# Editing a nanobody against a DUF4936 protein

How does a binder grip a surface that is partly greasy and partly charged? This site, on a DUF4936 domain-containing protein from Pseudomonadota, mixes prolines and other nonpolar residues with acids and arginines. A partner has to cover the nonpolar patches without burying a charge alone.

Target sequence: MPCSYYIYYRVAPDKVEDCGPKIRELLAAVEKKTGITGRLLRKRGEPLLWMEVYEHVRDEAQFEWEVADIADQLKVKECLEADTTRHVECFETNA

Starting nanobody: EVQLVESGGGLVQAGGSLRLSCVASGIDVRGNLLAWYRQPPGNERDWVATIWKGKTWYADSVKGRFTVSRDNAKNTLYLQMNSLEPEDTATYYCWDYNSSIWGQGTLVTVSS

Computed backbone of the complex, before any changes:
Amino acid sequence: MPCSYYIYYRVAPDKVEDCGPKIRELLAAVEKKTGITGRLLRKRGEPLLWMEVYEHVRDEAQFEWEVADIADQLKVKECLEADTTRHVECFETNA
Amino acid sequence: EVQLVESGGGLVQAGGSLRLSCVASGIDVRGNLLAWYRQPPGNERDWVATIWKGKTWYADSVKGRFTVSRDNAKNTLYLQMNSLEPEDTATYYCWDYNSSIWGQGTLVTVSS
Repeated sequence: MPCSYYIYYRVAPDKVEDCGPKIRELLAAVEKKTGITGRLLRKRGEPLLWMEVYEHVRDEAQFEWEVADIADQLKVKECLEADTTRHVECFETNA
Repeated sequence: EVQLVESGGGLVQAGGSLRLSCVASGIDVRGNLLAWYRQPPGNERDWVATIWKGKTWYADSVKGRFTVSRDNAKNTLYLQMNSLEPEDTATYYCWDYNSSIWGQGTLVTVSS
């Protein structure tokens, strides 16, 4: 059963200008390695709360490993509000 | 279109004070995340302060000396700089998060 991944986190105010390009680079690398096109959203009214959305992921183990590895290589953790993490939720279609 | 115009820069002696202004058009300063950055001569641009609604954030190097604020009626962002030091010498820019637009900058020179 394909899963849709919702990955969200808070960006530090002093990193927000640089973080956008870094996350776009993450999305491109994930697509190159997995074939999954991601989208980057921000919460209306809370502009430092960001969400990556990746839909129809079939090989969950590969996807989770690649996203984590690429995020580590790009030092995405350095963009985040201190002592916070990227939160990962996986949802399947509710037909 | 979004435009940001900084002013208020100039030459000031160490220990002095200066207030910078950033007049915005095309956005509402009340609802937008806005920031001040500075670029010292020959160096990269450094983050200084951010304001969003009732929250403010400051770089460690300016905490307690600089205050960011806004005037919603004038659609203007301010940076009050006190106890200025020679290392505060830079071109100061305001930045709007939503549009990614920078102002043209205003030069602050702090002499010893």

Structures and binding outcomes here are all computed, and none is measured. Numbering runs sequentially along each chain, without an antibody scheme. Edits are always in the binder, and each design is made from and compared with the parent, the best design so far.

## Tyr97→Trp

Tyr97 in CDR3 lies against target Val16, Arg42, Pro47 and Trp50, hydrogen bonding to Trp50 and the Pro47 backbone. Where does a tryptophan variant land relative to the parent?

Prediction: Below it. No reliable pose emerges. The larger ring may crowd this spot, and it lacks tyrosine's hydroxyl.

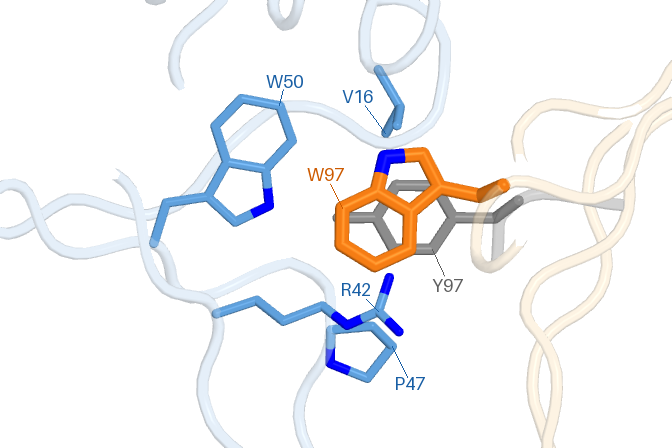
Tyr97→Trp beside target Val16, Arg42, Pro47 and Trp50, with the old side chain gray, the new one orange and target residues blue. Here and below, any dashes link polar atoms that lie close in one sampled model; some don't hold up in repeat predictions, and the text doesn't count them.

## Trp57→Val

Trp57 in CDR2 rests on target Pro13. Does valine tighten or loosen the modelled complex?

Prediction: It loosens it, leaving the binder's placement uncertain. Aromatic faces stack well on proline, and valine is probably too short to substitute.

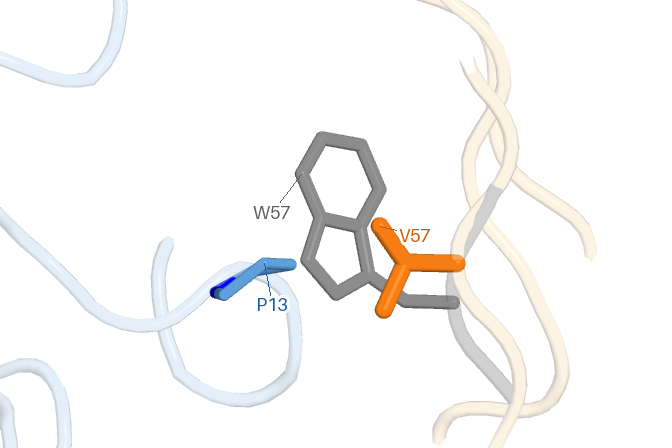
Trp57→Val near target Pro13.

## Trp52→Tyr, Trp57→Tyr and Asn98→Asp

Trp52 in CDR2 covers target Gly45, Glu46 and Pro47, while Trp57 meets target Pro13. Asn98 in CDR3 hydrogen bonds to target Arg42. How do these edits alter recognition?

Prediction: Recognition is essentially unchanged, so the parent stays. On the target, Tyr52 shifts to Leu48, Tyr57 keeps Pro13 and Asp98 forms a salt bridge with Arg42. Binder Leu33 also gains target Pro13 and Val16. Gains and losses may cancel.

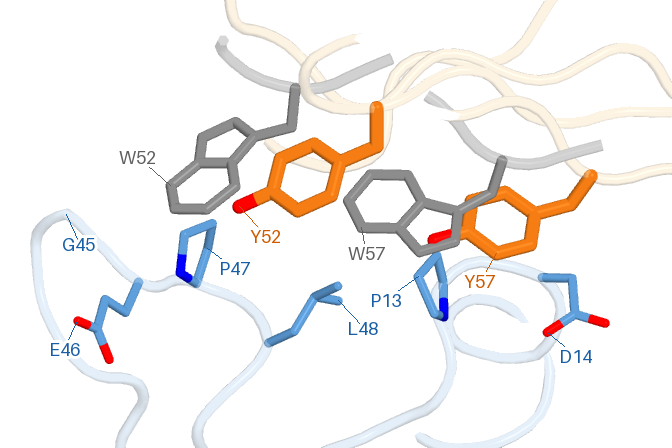
Trp52→Tyr and Trp57→Tyr around target Pro13, Asp14 and Gly45 through Leu48.

## Lys53→Asp, Tyr97→Trp and Asn98→Gly

Lys53 in CDR2 only grazes target Gly45. Tyr97 sits between target Val16 and Pro47, and Asn98 bonds to target Arg42. Is binding impaired?

Prediction: Yes, and the model finds no dependable pose. Trp97 has that effect alone, so little can be said of its companions.

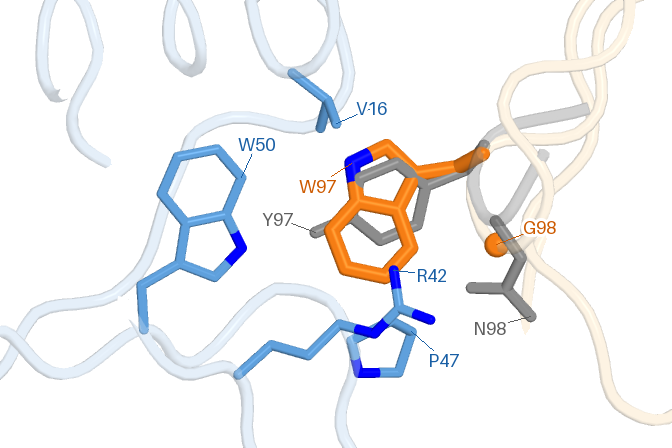
Tyr97→Trp and Asn98→Gly near target Val16, Arg42, Pro47 and Trp50.

## Thr50→Ser and Trp57→Tyr

Both CDR2 residues lean on target Pro13. Where does this pair land against the parent?

Prediction: Below it, without a settled pose. Both side chains shrink, which plausibly leaves the proline less covered.

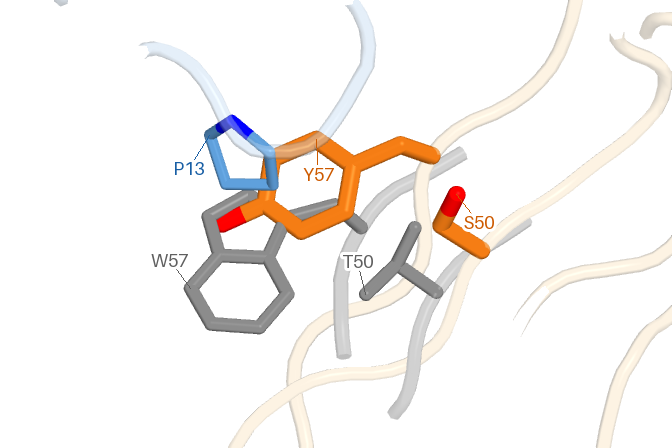
Thr50→Ser and Trp57→Tyr around target Pro13.

## Tyr97→Gln

Tyr97 contacts target Val16, Arg42, Pro47 and Trp50. Does glutamine tighten or loosen the modelled complex?

Prediction: It tightens it, and this design becomes the parent. Gln97 gives up target Trp50 but keeps Val16, Arg42 and the Pro47 backbone bond. Binder Thr50 now hydrogen bonds to the target's Pro13 backbone, and Trp57 reaches target Leu48. A slimmer polar side chain may let the whole face seat better.

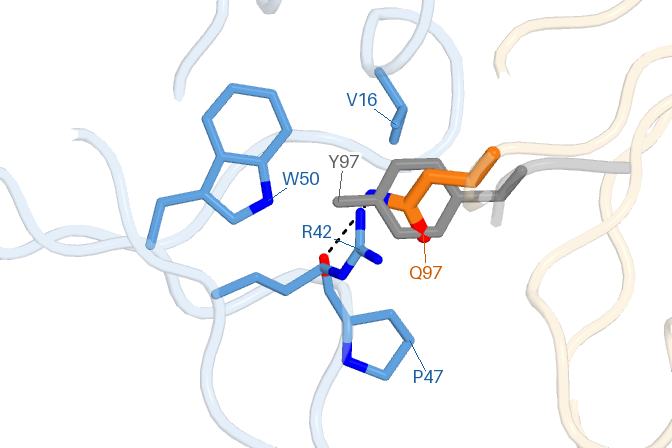
Tyr97→Gln among target Val16, Arg42, Pro47 and Trp50.

## Trp52→Tyr and Ser100→Glu

Trp52 lies across target Gly45, Glu46 and Pro47, while Ser100 in CDR3 has no lasting contact. What happens to recognition?

Prediction: It improves, and both edits carry forward. Tyr52 keeps target Gly45 and Pro47, Glu100 forms a salt bridge with target Arg24, and framework Trp47 picks up target Pro13. The new charge pair is an attractive explanation, but neither edit is tested alone.

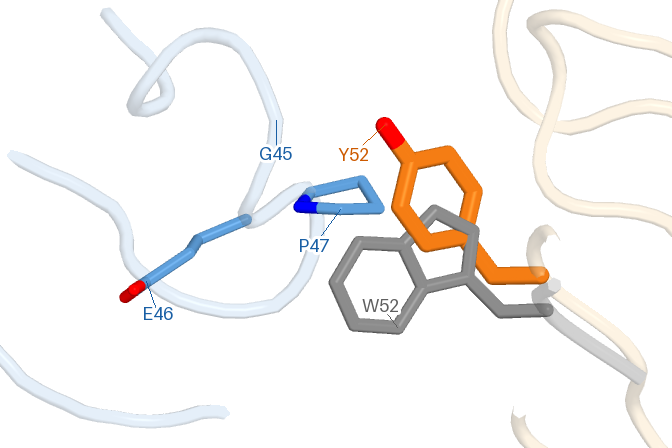
Trp52→Tyr beside target Gly45, Glu46 and Pro47.

## Tyr52→Asn, Gln97→Leu and Asn98→Lys

Tyr52 covers target Gly45 and Pro47. Gln97 touches target Val16 and Arg42 and bonds to the Pro47 backbone, while Asn98 bonds to Arg42. Does binding suffer?

Prediction: Yes, and the binder adopts a different pose. Asn52 hydrogen bonds to target Glu64 and the Ala61 backbone, Leu97 meets target Ala68, and Lys98 has no stable partner. Losing a ring and polar anchors while facing arginine with lysine probably disfavors the original site.

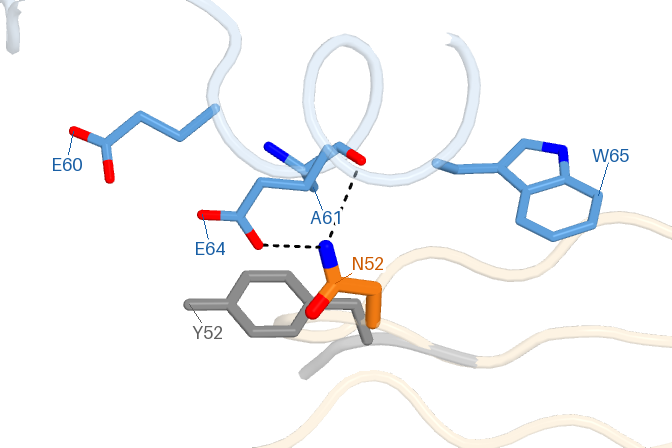
Tyr52→Asn near target Glu60, Ala61, Glu64 and Trp65, with the parent laid onto the new pose.

## Leu33→Ile, Tyr52→Asp and Glu100→Asp

Leu33 in CDR1 touches target Pro47 and Leu48, Tyr52 covers target Gly45 and Pro47, and Glu100 pairs with target Arg24. Where does this variant rank?

Prediction: Far below the parent, with no trustworthy pose. Asp52 puts an acid near target Glu46, isoleucine branches differently, and Asp100 has less reach. Any of these could contribute.

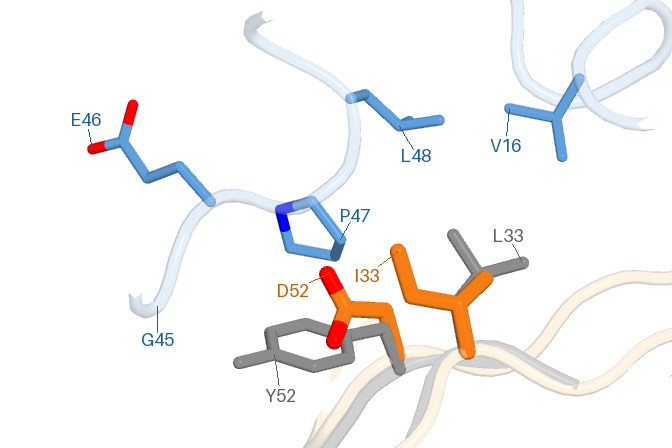
Leu33→Ile and Tyr52→Asp near target Val16 and Gly45 through Leu48, with the variant laid onto the parent's pose.

## Asn98→Asp

Asn98 hydrogen bonds to target Arg42. Does aspartate tighten or loosen the modelled complex?

Prediction: Neither, so the parent stays. Asp98 makes a salt bridge with that arginine, but the cost of stripping water from the charge may offset the attraction.

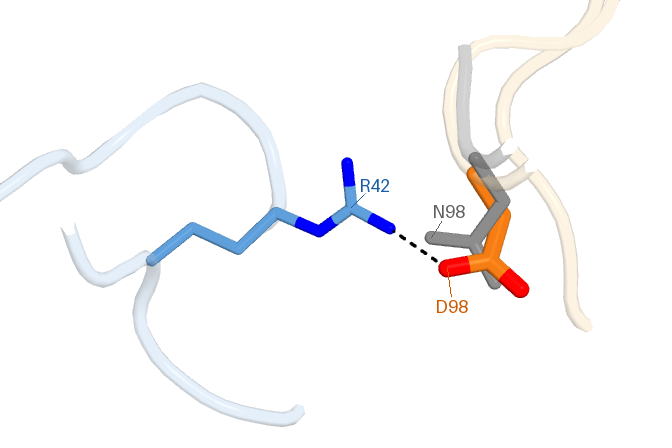
Asn98→Asp beside target Arg42.

## Thr50→Phe, Tyr52→His and Gln97→Val

Thr50 and Gln97 bond to the target backbone at Pro13 and Pro47 respectively, and Tyr52 covers target Gly45 and Pro47. How does recognition respond?

Prediction: It worsens sharply, and no convincing pose remains. Neither phenylalanine nor valine has a side chain that hydrogen bonds, and Phe50 adds bulk, so lost anchors and crowding are both plausible.

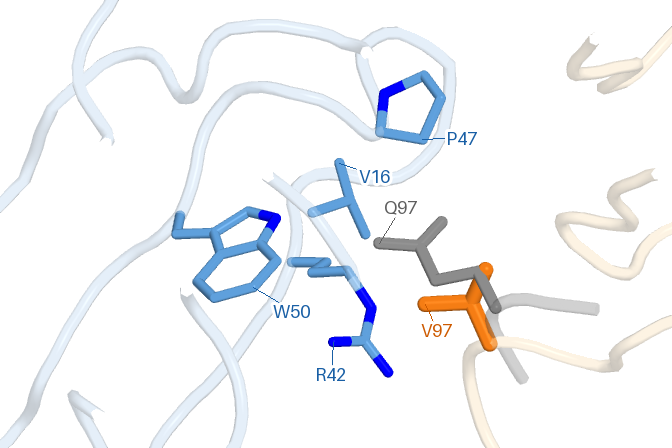
Gln97→Val near target Val16, Arg42, Pro47 and Trp50.

## Arg30→Ser, Lys55→Thr and Asn98→Asp

Arg30 in CDR1 and Lys55 in CDR2 make no consistent target contact, while Asn98 bonds to target Arg42. Is binding impaired?

Prediction: Not at all; it is enhanced, and this design becomes the parent. Asp98 forms its salt bridge, while Ser30 and Thr55 remain out of steady contact. Since Asp98 alone makes little difference, the contacts do not explain the gain. Shedding positive charge may help near the target's arginines.

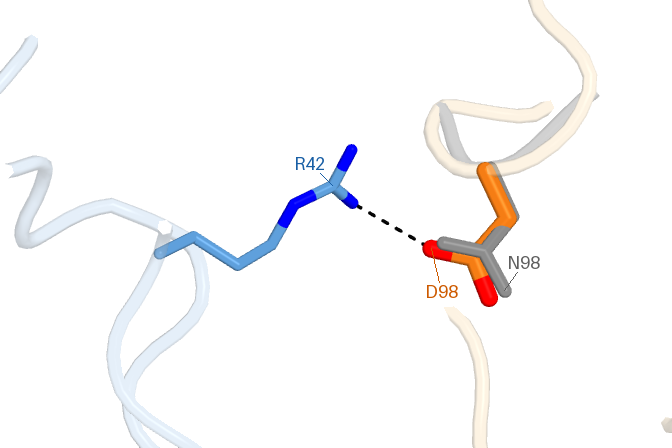
Asn98→Asp next to target Arg42.

## Tyr52→Arg and Trp57→Asp

Tyr52 rests on target Gly45 and Pro47, and Trp57 on target Pro13 and Leu48. Where does the variant stand relative to the parent?

Prediction: Far below it. Arg52 lies on target Pro47 and Leu48, Asp57 keeps only target Pro13, and binder Thr50 loses its backbone hydrogen bond. Charged groups are probably poor replacements for rings on these nonpolar surfaces.

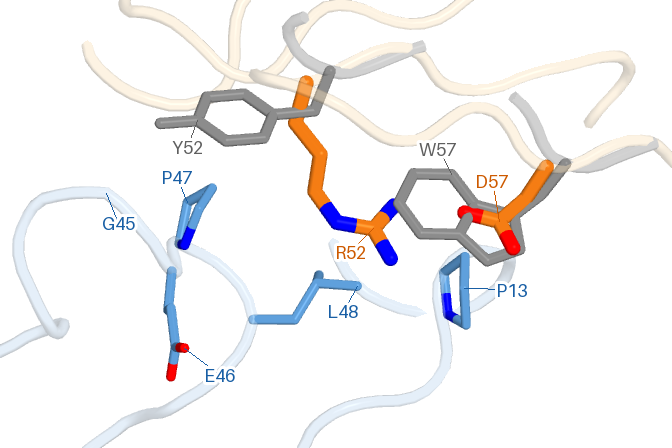
Tyr52→Arg and Trp57→Asp around target Pro13 and Gly45 through Leu48.

## Tyr52→Glu, Trp57→Phe and Glu100→Ile

Tyr52 and Trp57 cover target Pro47 and Pro13 respectively, while Glu100 pairs with target Arg24. Is the modelled complex tighter or looser?

Prediction: Much looser, with no well-defined pose. An acid near target Glu46, a smaller ring and the removal of Arg24's partner may all play a part.

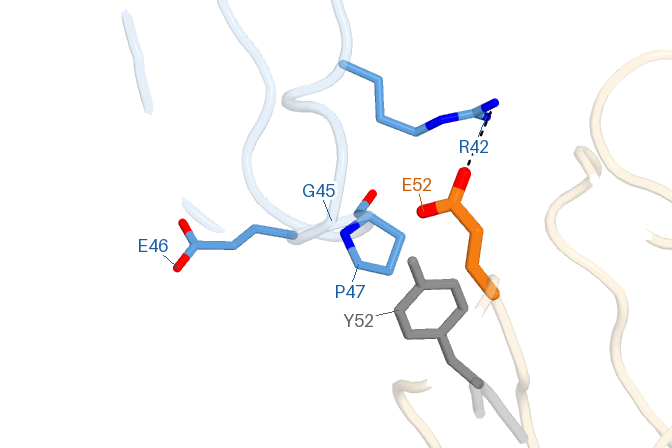
Tyr52→Glu near target Arg42, Gly45, Glu46 and Pro47.

## Val29→Ile

Val29 in CDR1 has no regular contact with the target. How does isoleucine alter recognition?

Prediction: Recognition stays about the same, and the edit is not kept. Ile29 also lies away from the target, so its extra carbon presumably has nothing there to cover.

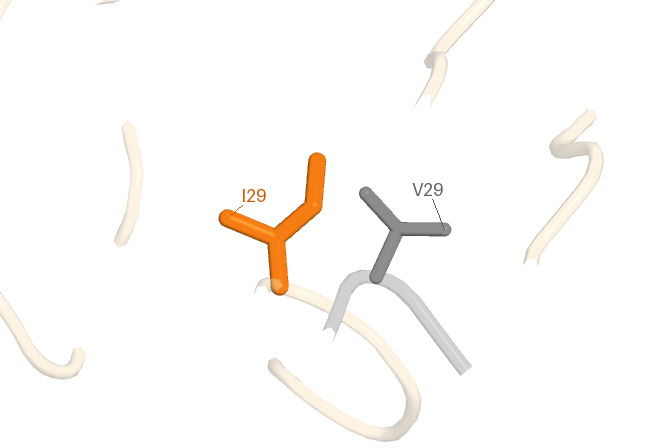
Val29→Ile, with no target residue close enough to draw.

## Trp57→Tyr

Trp57 spans target Pro13 and Leu48. Does tyrosine impair binding?

Prediction: Yes. Tyr57 touches the same residues, so contacts alone do not explain the loss. Its smaller ring may cover them less fully, a cost that accompanying edits could have masked in the earlier Tyr52, Tyr57 and Asp98 design.

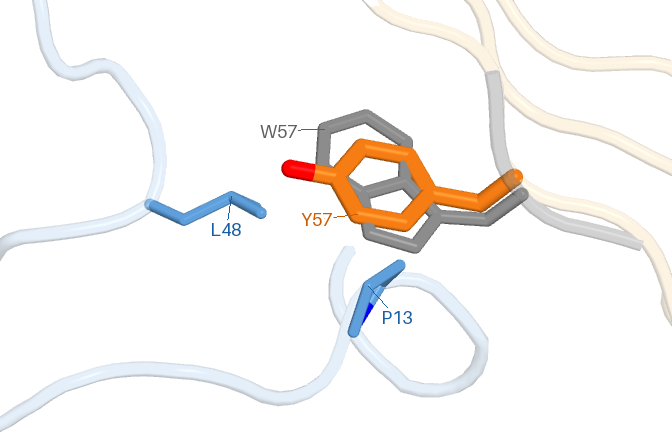
Trp57→Tyr against target Pro13 and Leu48.

## Gly54→Asp, Gln97→Leu and Glu100→Lys

Gly54 in CDR2 has no steady partner. Gln97 touches target Val16 and, in this parent, hydrogen bonds to both target Arg42 and the Pro47 backbone. Glu100 pairs with target Arg24. Where does this design land?

Prediction: Below the parent. Asp54 finds no partner either. Leu97 still touches target Val16 and Arg42 but loses the hydrogen bonds, and Lys100 sits near target Arg24 and Arg42. Repulsion and lost polar anchoring are both likely costs.

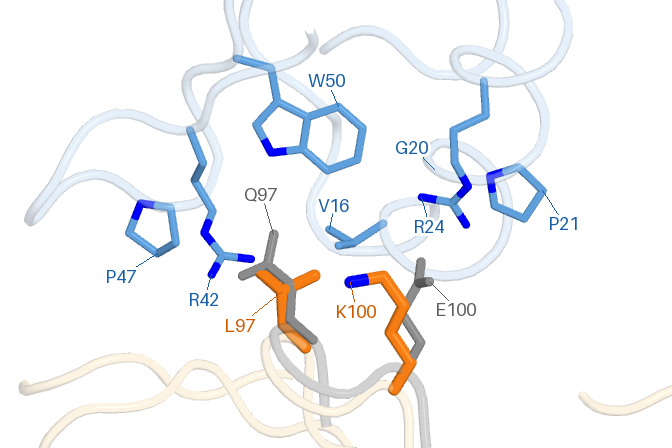
Gln97→Leu and Glu100→Lys near target Val16, Arg24, Arg42 and Pro47.

## Tyr52→Phe, Asp98→Thr and Glu100→Leu

Tyr52 covers target Gly45 and Pro47, while Asp98 and Glu100 pair with target Arg42 and Arg24 respectively. Do these edits tighten or loosen the modelled complex?

Prediction: They loosen it. Phe52 keeps the same contacts, Thr98 touches and hydrogen bonds to target Arg42, and Leu100 merely brushes target Arg24. The missing salt bridges are the likeliest cause, though the design does not isolate them.

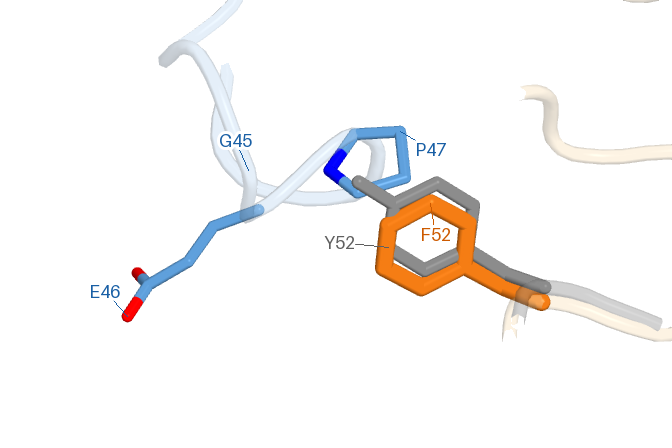
Tyr52→Phe beside target Gly45, Glu46 and Pro47.

## Gly31→Asn

Gly31 in CDR1 makes no persistent target contact. Does asparagine change recognition?

Prediction: Hardly at all, and the parent stays. Asn31 gains no stable contact, and the loop apparently tolerates the added side chain.

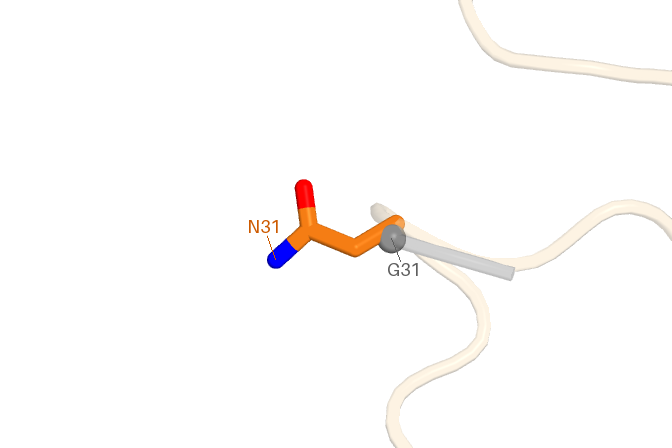
Gly31→Asn, with no target residue near enough to show.

## What the target asks of a binder

The best design carries Arg30→Ser, Trp52→Tyr, Lys55→Thr, Tyr97→Gln, Asn98→Asp and Ser100→Glu. Its predicted binding is far better than the starting nanobody's, although the modelled interface is only moderately confident.

Final sequence: EVQLVESGGGLVQAGGSLRLSCVASGIDVSGNLLAWYRQPPGNERDWVATIYKGTTWYADSVKGRFTVSRDNAKNTLYLQMNSLEPEDTATYYCWDQDSEIWGQGTLVTVSS

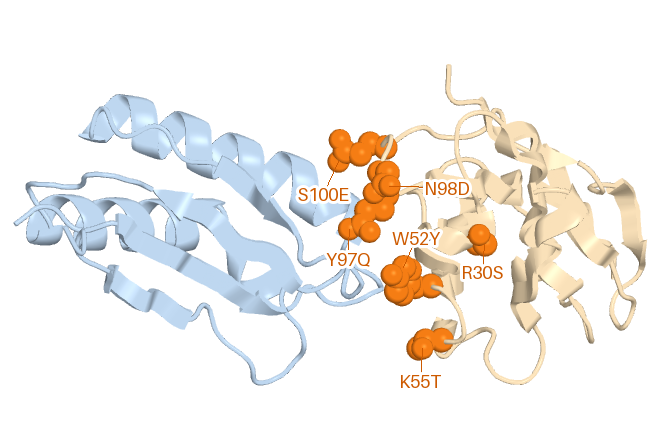
The final complex, with the target pale blue, the binder pale orange and side chains that differ from the start as orange spheres.

The predictions favor broad nonpolar cover for the target's loops. Binder Trp57 spans target Pro13 and Leu48, and both single edits to smaller residues fare worse. Position 52 appears to suit an aromatic ring over target Gly45 and Pro47, with Leu33 alongside. Binder Tyr37, Trp47, Trp95 and Trp102 cover the target's Pro13 to Glu17 stretch, but go untested.

Polar anchors complete the modelled interface. Binder Thr50 bonds to the target's Pro13 backbone, and position 97 favors slim glutamine, which bonds to target Arg42 and the Pro47 backbone. Binder Asp98 and Glu100 answer target Arg42 and Arg24, although Asp98 alone does no better than asparagine.

The predictions argue against tryptophan at binder position 97 and a smaller residue at 57. Less directly, because the evidence comes from combined edits, they disfavor charges at 52, bulk at 50, purely nonpolar side chains at 97 or 100, and lysines facing the target's arginines.